The target was a protein phosphatase from unclassified Betaproteobacteria.

Target sequence: MRNDPSHTTRKETRLDWITREIAIGNCDDAVRLDGLRNAGIAGILSLTGWPNSANNIHGIDWRCVELIDGEGNDVIRLQQAVWHLHELVTTRGTVLVHCMEGVSRSPLVVASYLADTAGRAFDDCLREVAQSRGRLNIQPGLLDLRRAYEAAIQPHERISELALRSALPLASE

Starting binder sequence: MSVEELKSADLTNEERAEAIVEMVIEGADEDEIKEYLRAIKDNPEAFMYAFFKIKKEVEDGEEKAELVYEVADER

Modelled complex:
């Protein structure tokens, strides 16, 4: 079934900019690389499965942190997603965060980033994401993930002053 | 559409992906679907389009998307 049978309209990028540096999109937005470059996107954080492992596709820094759209995610996965978003914003400037529809995993990660970088309440940051993205449909299991993350990862261990949690603890020294 | 036409024609990446999605919807043999996926594997935009469209548009799309992972992992 055709989505745009119109022989008269051009496809346009449907990114919603949450900040001057971060946009949210869906999977269709993520594959339109020329449109993304024209919009100034230099980094992409994909929260869906990804069959390619390349980190740089057509001059865009691609990173993947797969999240389940629902229950079952380890809190470390959210921590990694927020860290990679921070790194992409810091090193590339403008970043697209995407999942399949851009209404659940992407809002969670962007709101988490905003909360963690500024010491703000997550619910306030999620509200700001909703104002820019419009309708959100975040799975309850992802909201549970954020709560578990907040319980397990102290504020000073988050990105504003954190080292990545992938290394062994100092106690093994 | 033949594998040669998929690779050599002036198709858009979306059109390449749609051809594969139609094969999946019509119940084509899995080995044949994989041959078509291999034909676009070196074109990451077409390959990505096919992956996402299968997941989104096909009944049992999450299960059928495993064919894409299988082709991607052949190296």
């Amino acid at each position: 079934m055709r989505n745009d049978p119109s022989h008269t309209t051009r496809k346009e990028t449907r990114l919603d900019w949450i900040t001057r540096e971060i946009a949210i999109g869906n999977c269709d937005d993520a594959v339109r690389l020329d449109g993304l470059r024209n919009a100034g996107i230099a980094g992409i954080l994909s929260l869906t499965g990804w069959p390619n492992s390349a980190n740089n596709i057509h001059g865009i820094d691609w990173r993947c942190v797969e999240l389940i759209d629902g229950e079952g995610n380890d809190v470390i996965r959210l921590q990694q997603a927020v860290w990679h978003l921070h790194e992409l914003v810091t090193t590339r400037g403008t970043v697209l965060v995407h999942c399949m529809e851009g209404v659940s995993r992407s809002p969670l990660v962007v709101a988490s980033y905003l909360a963690d970088t500024a010491g703000r309440a997550f619910d306030d940051c999620l509200r700001e994401v909703a104002q820019s993205r419009g309708r959100l449909n975040i799975q309850p299991g992802l909201l549970d993930l954020r709560r578990a993350y907040e319980a397990a990862i102290q504020p000073h261990e988050r990105i504003s002053e954190l080292a990545l949690r992938s290394a062994l603890p100092l106690a093994s020294e | 559409m033949s594998v040669e036409e998929l690779k050599s024609a002036d198709l858009t990446n979306e059109e390449r992906a749609e051809a594969i999605v139609e094969m999946v919807i019509e119940g084509a043999d899995e080995d044949e679907i994989k041959e078509y996926l291999r034909a676009i594997k070196d074109n990451p935009e077409a390959f990505m389009y096919a992956f996402f469209k299968i997941k989104k548009e096909v009944e049992d799309g999450e299960e059928k998307a495993e064919l894409v992972y299988e082709v991607a992992d052949e190296r």

All structures and changes in binding described here came from computation, and none was checked by experiment.

The first variant combined the binder mutations p.Phe47Val and p.Lys56Ile and was predicted to weaken binding. In the starting binder, Phe47 rested against target Pro51, while Lys56 grazed target Met100 and Glu101. The variant could not be placed reliably on the target, so the loss of the ring could not be weighed against the loss of the charge. The starting design remained the parent sequence.

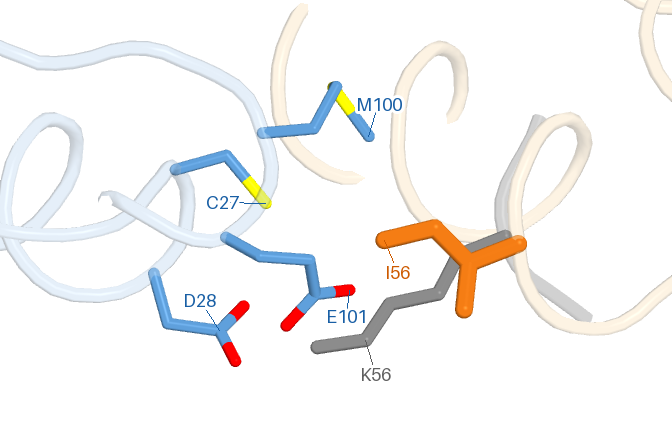
The p.Lys56Ile mutation, overlaid on the parent pose near target Met100 and Glu101, with the old side chain in gray, the new one in orange and target residues in blue. In every panel, a dashed line is a polar contact in that particular model; a bond that most other predictions lack is treated as absent in the text.

The pair p.Lys55His and p.Tyr69Phe was computed to be unfavorable. Binder Lys55 had only brushed target Met100, and binder Tyr69 had lain against target Trp50. Phenylalanine lacks only the hydroxyl of tyrosine, but without a dependable model of the new complex, neither mutation could be singled out. Both were discarded.

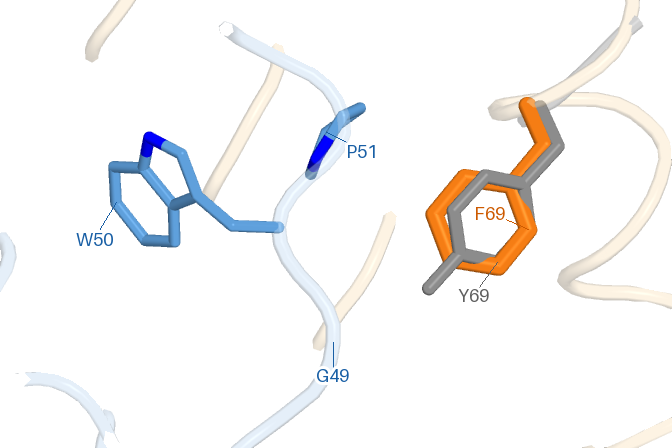
The p.Tyr69Phe mutation, overlaid on the parent pose beside target Gly49, Trp50 and Pro51.

A variant carrying p.Pro44Arg, p.Glu45Met and p.Phe51Ile was expected to be a much weaker binder and was set aside. In the parent sequence, Pro44 lightly touched target His58, Glu45 leaned on target Leu33, and Phe51 covered target Gly49 and Pro51. A branched isoleucine may have fitted that surface less well than a flat ring, although the variant gave no trustworthy pose in which to check this.

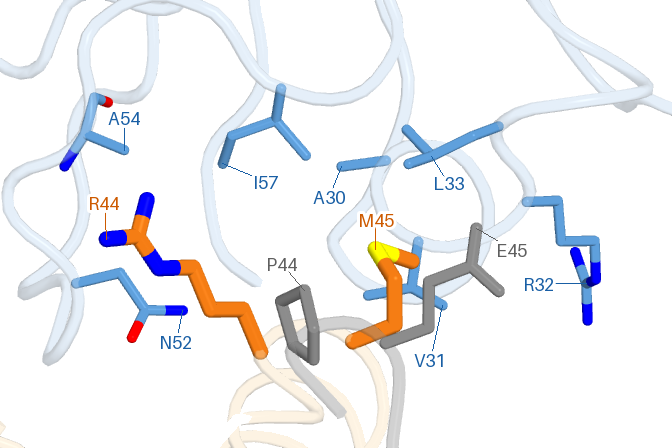
The p.Pro44Arg and p.Glu45Met mutations, overlaid on the parent pose near target Val31, Leu33 and Ile57.

Together, p.Pro44Tyr and p.Ala72Phe were predicted to leave binding about the same. Where the proline had only skimmed target His58, binder Tyr44 lay against target Leu33, Trp50, Ile57 and His58 and hydrogen-bonded to the tryptophan. Binder Phe72 also reached target Trp50, replacing alanine's faint contact with target Pro51, and binder Tyr69 gained a hydrogen bond to the backbone of target Gly49. The contacts did not explain why this added packing brought no benefit, and the variant was not adopted.

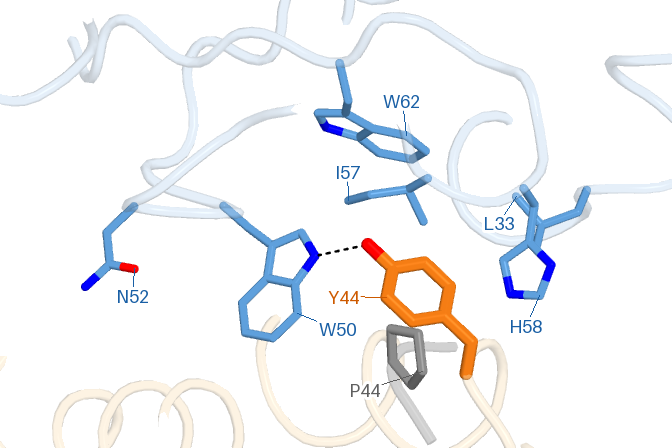
The p.Pro44Tyr mutation among target Leu33, Trp50, Ile57 and His58.

The mutations p.Phe52Ile and p.Lys55Met were predicted to diminish binding greatly. Binder Phe52 had occupied a largely hydrophobic patch formed by target Cys27, Val31, Trp50, His98 and Met100, with binder Lys55 at its edge. Isoleucine was plausibly too small to span this patch, but the variant's placement was uncertain and the lysine had changed too. The parent sequence was retained.

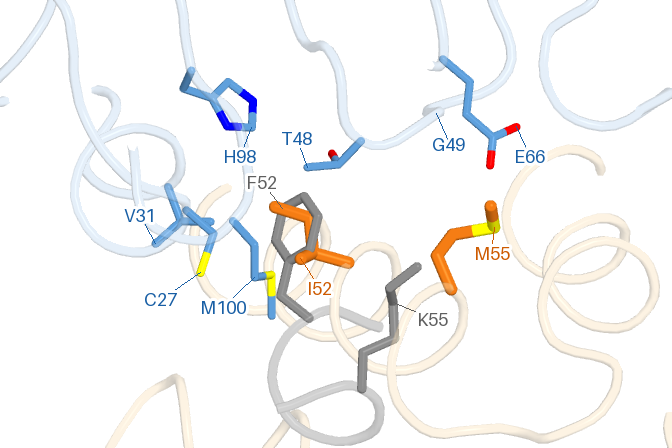
The p.Phe52Ile and p.Lys55Met mutations with target Cys27, Val31, His98 and Met100.

The combination of p.Glu14Asp, p.Tyr49Ile and p.Tyr69Lys was predicted to strengthen binding. Binder Glu14 had lacked a steady partner, whereas Asp14 formed a salt bridge with target Arg32. Binder Ile49 and Lys69 preserved the tyrosines' contacts with target Val31 and Trp50, respectively; isoleucine suits an aliphatic neighbor, and lysine's long chain can lie along an indole ring. The pose shifted, and binder Phe51 left target Gly49. The salt bridge probably contributed, though no mutation was tested alone. This variant became the parent sequence.

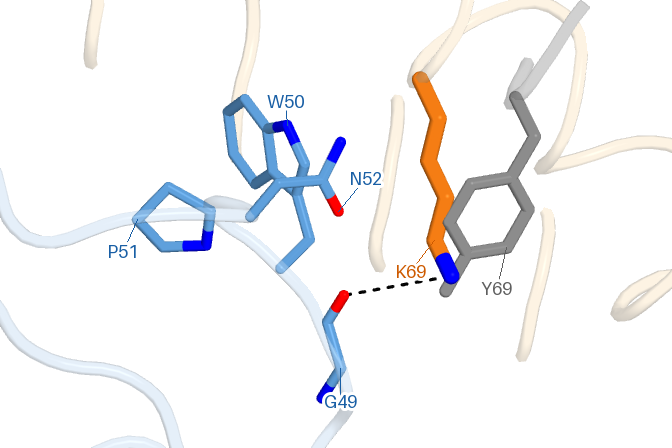
The p.Tyr69Lys mutation beside target Gly49, Trp50, Pro51 and Asn52.

Introducing p.Glu45Asp and p.Phe52Leu was computed to be strongly unfavorable. Unlike the loosely engaged glutamate, binder Asp45 packed against target Leu33 and hydrogen-bonded to target His58. However, binder Leu52 reached only target Val31 and His98, giving up the ring's contacts with target Cys27, Thr48 and Met100. The salt bridge to target Arg32 also disappeared, as did packing by binder Pro44 and Ile49. The new hydrogen bonds apparently could not repay these losses, and neither mutation was kept.

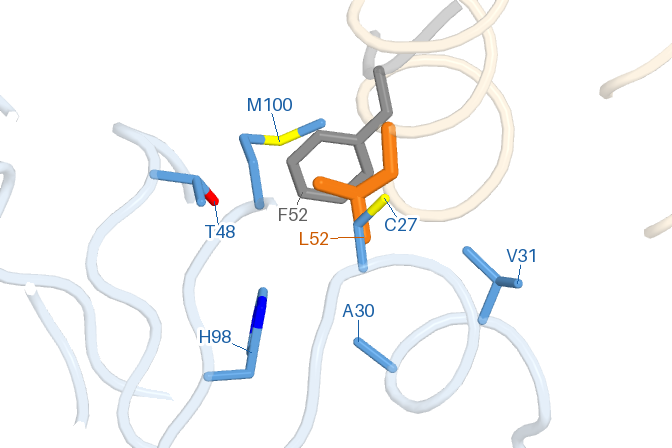
The p.Phe52Leu mutation among target Cys27, Val31, Thr48, His98 and Met100.

With p.Asp14Ala, p.Pro44Met and p.Glu45Thr, the design was expected to be a far weaker binder. Alanine could not supply the charge that had paired binder Asp14 with target Arg32. Binder Pro44 had also rested on target Ile57, while binder Glu45 had skirted target Val31, Arg32 and Leu33. No reliable complex emerged to distinguish these effects, and the parent sequence stood.

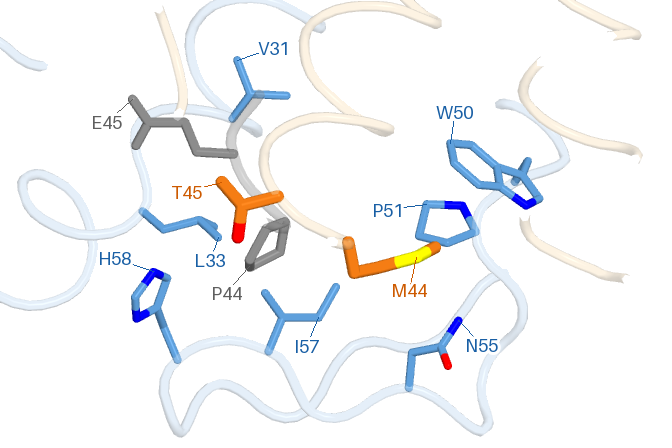
The p.Pro44Met and p.Glu45Thr mutations near target Val31, Leu33, Ile57 and His58.

The set p.Phe51Arg, p.Lys69His and p.Ala72Val was predicted to be very harmful and was rejected. Each of the original binder residues had contacted target Trp50. Altering their charge and shape together may have spoiled the fit around that ring, although the variant could not be positioned with confidence.

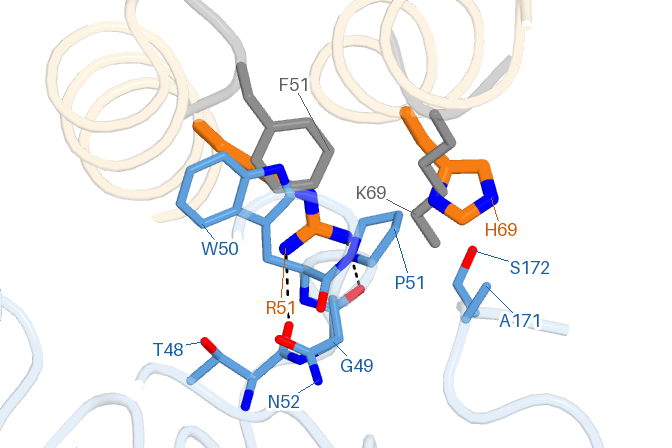
The p.Lys69His and p.Phe51Arg mutations near target Gly49, Trp50 and Pro51.

Pairing p.Phe47Lys with p.Ile49Ala was predicted to diminish binding. Binder Lys47 still lay against target Trp50, as the phenylalanine had, and binder Lys69 gained contact with target Asn52. Binder Ala49, however, scarcely reached target Val31. The loss of isoleucine's hydrophobic bulk was therefore the more evident explanation, though an unproven one. The parent sequence was unchanged.

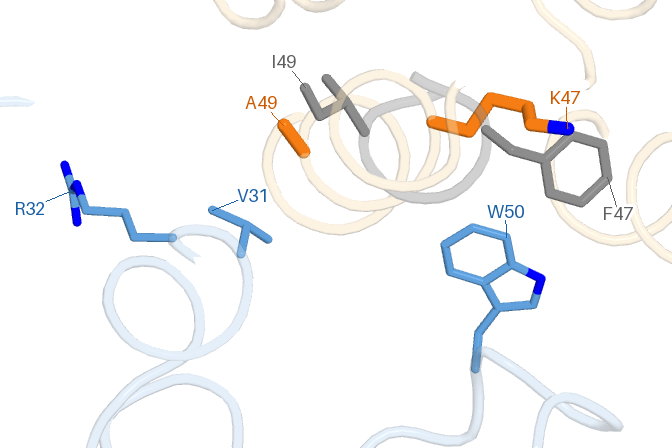
The p.Ile49Ala and p.Phe47Lys mutations with target Val31, Arg32 and Trp50.

Pairing p.Lys41Arg with p.Phe47Met was predicted to boost binding. Neither lysine nor arginine at binder loop position 41 made a lasting contact with the target, and binder Met47 touched target Trp50 more lightly than the phenylalanine had. The contacts thus did not account for the gain. Both mutations entered the parent sequence.

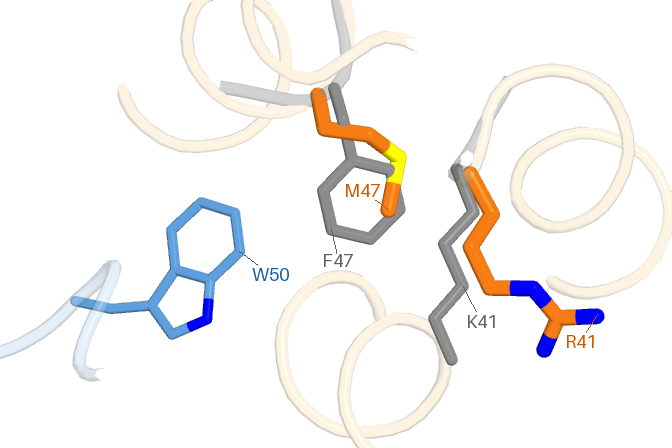
The p.Phe47Met and p.Lys41Arg mutations with target Trp50, the previous binder overlaid on the new pose.

A variant with p.Met48Glu, p.Phe52Ile and p.Lys69Phe was computed to be highly unfavorable and was dropped. Binder Met48 had nestled among target Val31, Leu33, Pro51 and Trp62, a nonpolar setting in which a carboxylate would probably be costly to bury. The variant also removed the binder's Phe52 ring from its patch and replaced the lysine beside target Trp50. With no credible pose, the blame could not be divided.

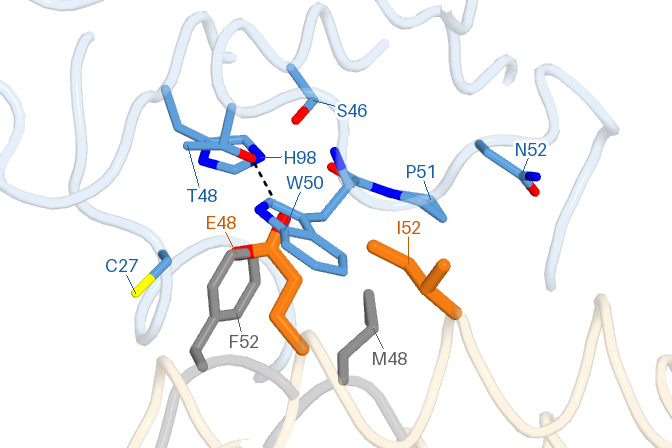
The p.Met48Glu and p.Phe52Ile mutations near target Cys27, Trp50, Pro51 and His98.

The mutations p.Glu18Gln, p.Phe51Val and p.Lys69Phe were predicted to weaken binding sharply. Neutral Gln18 on the binder lost the glutamate's salt bridge to target Arg2. Binder Val51 and Phe69 both stayed on target Trp50, with the new ring extending to target Gly49 and Pro51, but the pose shifted and binder Met48 lost contact with that proline. These losses may have outweighed the gains, which included a hydrogen bond from binder Lys55 to the backbone of target Thr48. The variant was not carried forward.

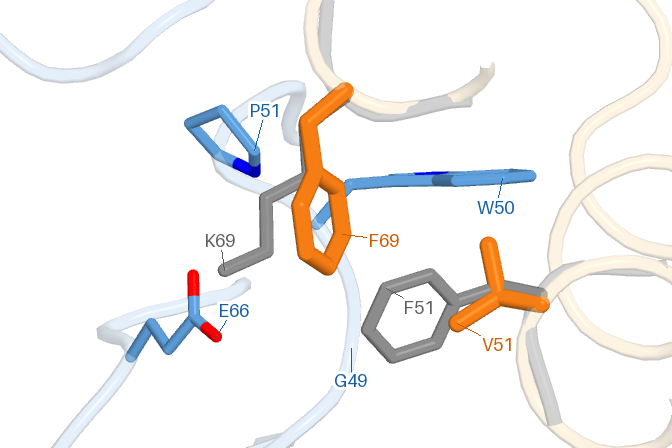
The p.Lys69Phe and p.Phe51Val mutations near target Gly49, Trp50 and Pro51, the previous binder overlaid on the new pose.

The variant bearing p.Glu22Asp and p.Lys53Asn was expected to be a stronger binder and became the parent sequence. Shortening binder Glu22 removed its salt bridge to target Arg2. Binder Asn53 just brushed target Asp28, where the lysine had made no steady contact, and binder Pro44 gained packing against target His58. These modest additions did not clearly explain the result, but this particular salt bridge appeared dispensable.

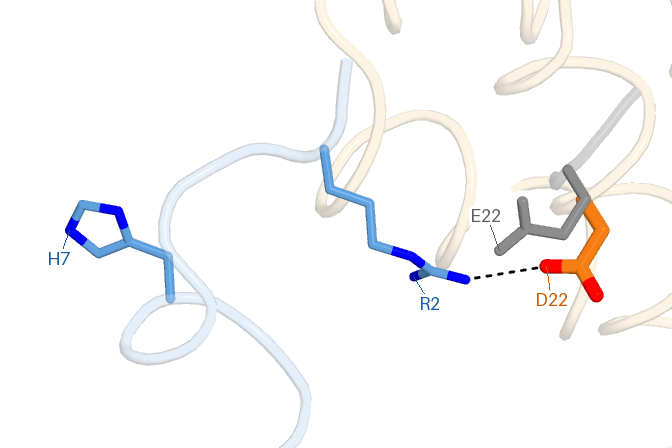
The p.Glu22Asp mutation with target Arg2 and His7.

The double mutation p.Phe52Val and p.Lys56Val was predicted to be severely harmful. In the parent sequence, Lys56 now lay along target Cys27 and Met100 and formed a salt bridge with target Asp28, next to the patch filled by binder Phe52. Valine offered neither the lysine's reach and charge nor the ring's breadth, a likely explanation despite the lack of a dependable pose. Both mutations were discarded.

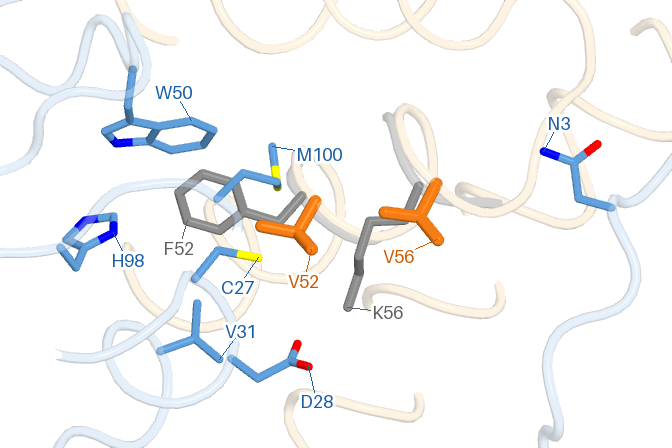
The p.Phe52Val and p.Lys56Val mutations near target Cys27, Asp28, Val31 and Met100.

Combining p.Asp14Glu, p.Lys56Glu and p.Val68Ile was computed to be very unfavorable. Binder Glu14 kept its charge yet only grazed target Arg32, suggesting that side-chain length mattered to that salt bridge. Binder Glu56 lost the bridge to target Asp28, which it would tend to repel, along with most of the lysine's packing. Binder Ile68 maintained valine's contact with target Trp50, so the lost charge pairs seemed the likelier cause. The parent sequence was retained.

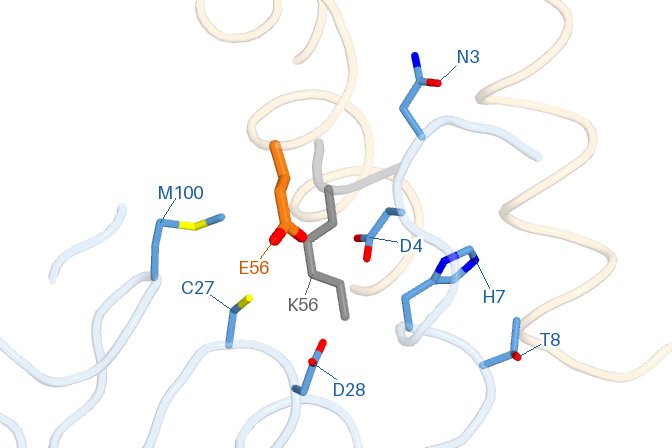
The p.Lys56Glu mutation near target Cys27, Asp28 and Met100.

The best design carried p.Glu14Asp, p.Glu22Asp, p.Lys41Arg, p.Phe47Met, p.Tyr49Ile, p.Lys53Asn and p.Tyr69Lys. It was expected to be a far stronger binder than the starting design, and its interface was modelled with confidence.

Final binder sequence: MSVEELKSADLTNDERAEAIVDMVIEGADEDEIKEYLRAIRDNPEAMMIAFFNIKKEVEDGEEKAELVKEVADER

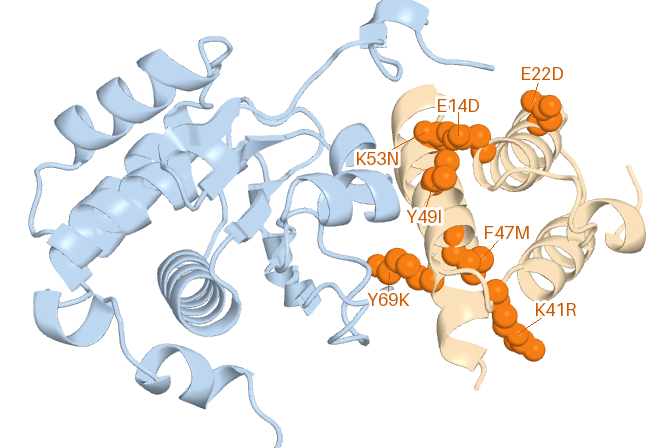
The final complex, with the target in pale blue, the binder in pale orange and side chains that differ from the start as orange spheres.

The predictions favored a hydrophobic center on the binder's fourth helix. Binder Phe52 spread its ring across target Cys27, Val31, Thr48, His98 and Met100, while binder Met48 fitted a flexible nonpolar chain among target Val31, Leu33, Pro51 and Trp62. Beside them, binder Ile49 supplied aliphatic bulk against target Val31, and binder Pro44 met target Ile57 and His58. Binder Phe51, Val68, Lys69 and Ala72 presented aromatic and aliphatic surfaces to target Trp50. Around this center, the predictions favored complementary charges: a short acidic side chain at binder position 14 for target Arg32, and a long basic one at position 56 for target Asp28.

The binder changes they disfavored included aliphatic replacements for Phe52, loss of the Phe51 ring, an acid at position 48, truncation of Ile49 and disruption of either charge pair. Additional contacts alone did not ensure stronger predicted binding. Because every variant carried several mutations, these preferences remained inferences, best supported at binder Phe52, where every replacement accompanied a large predicted loss.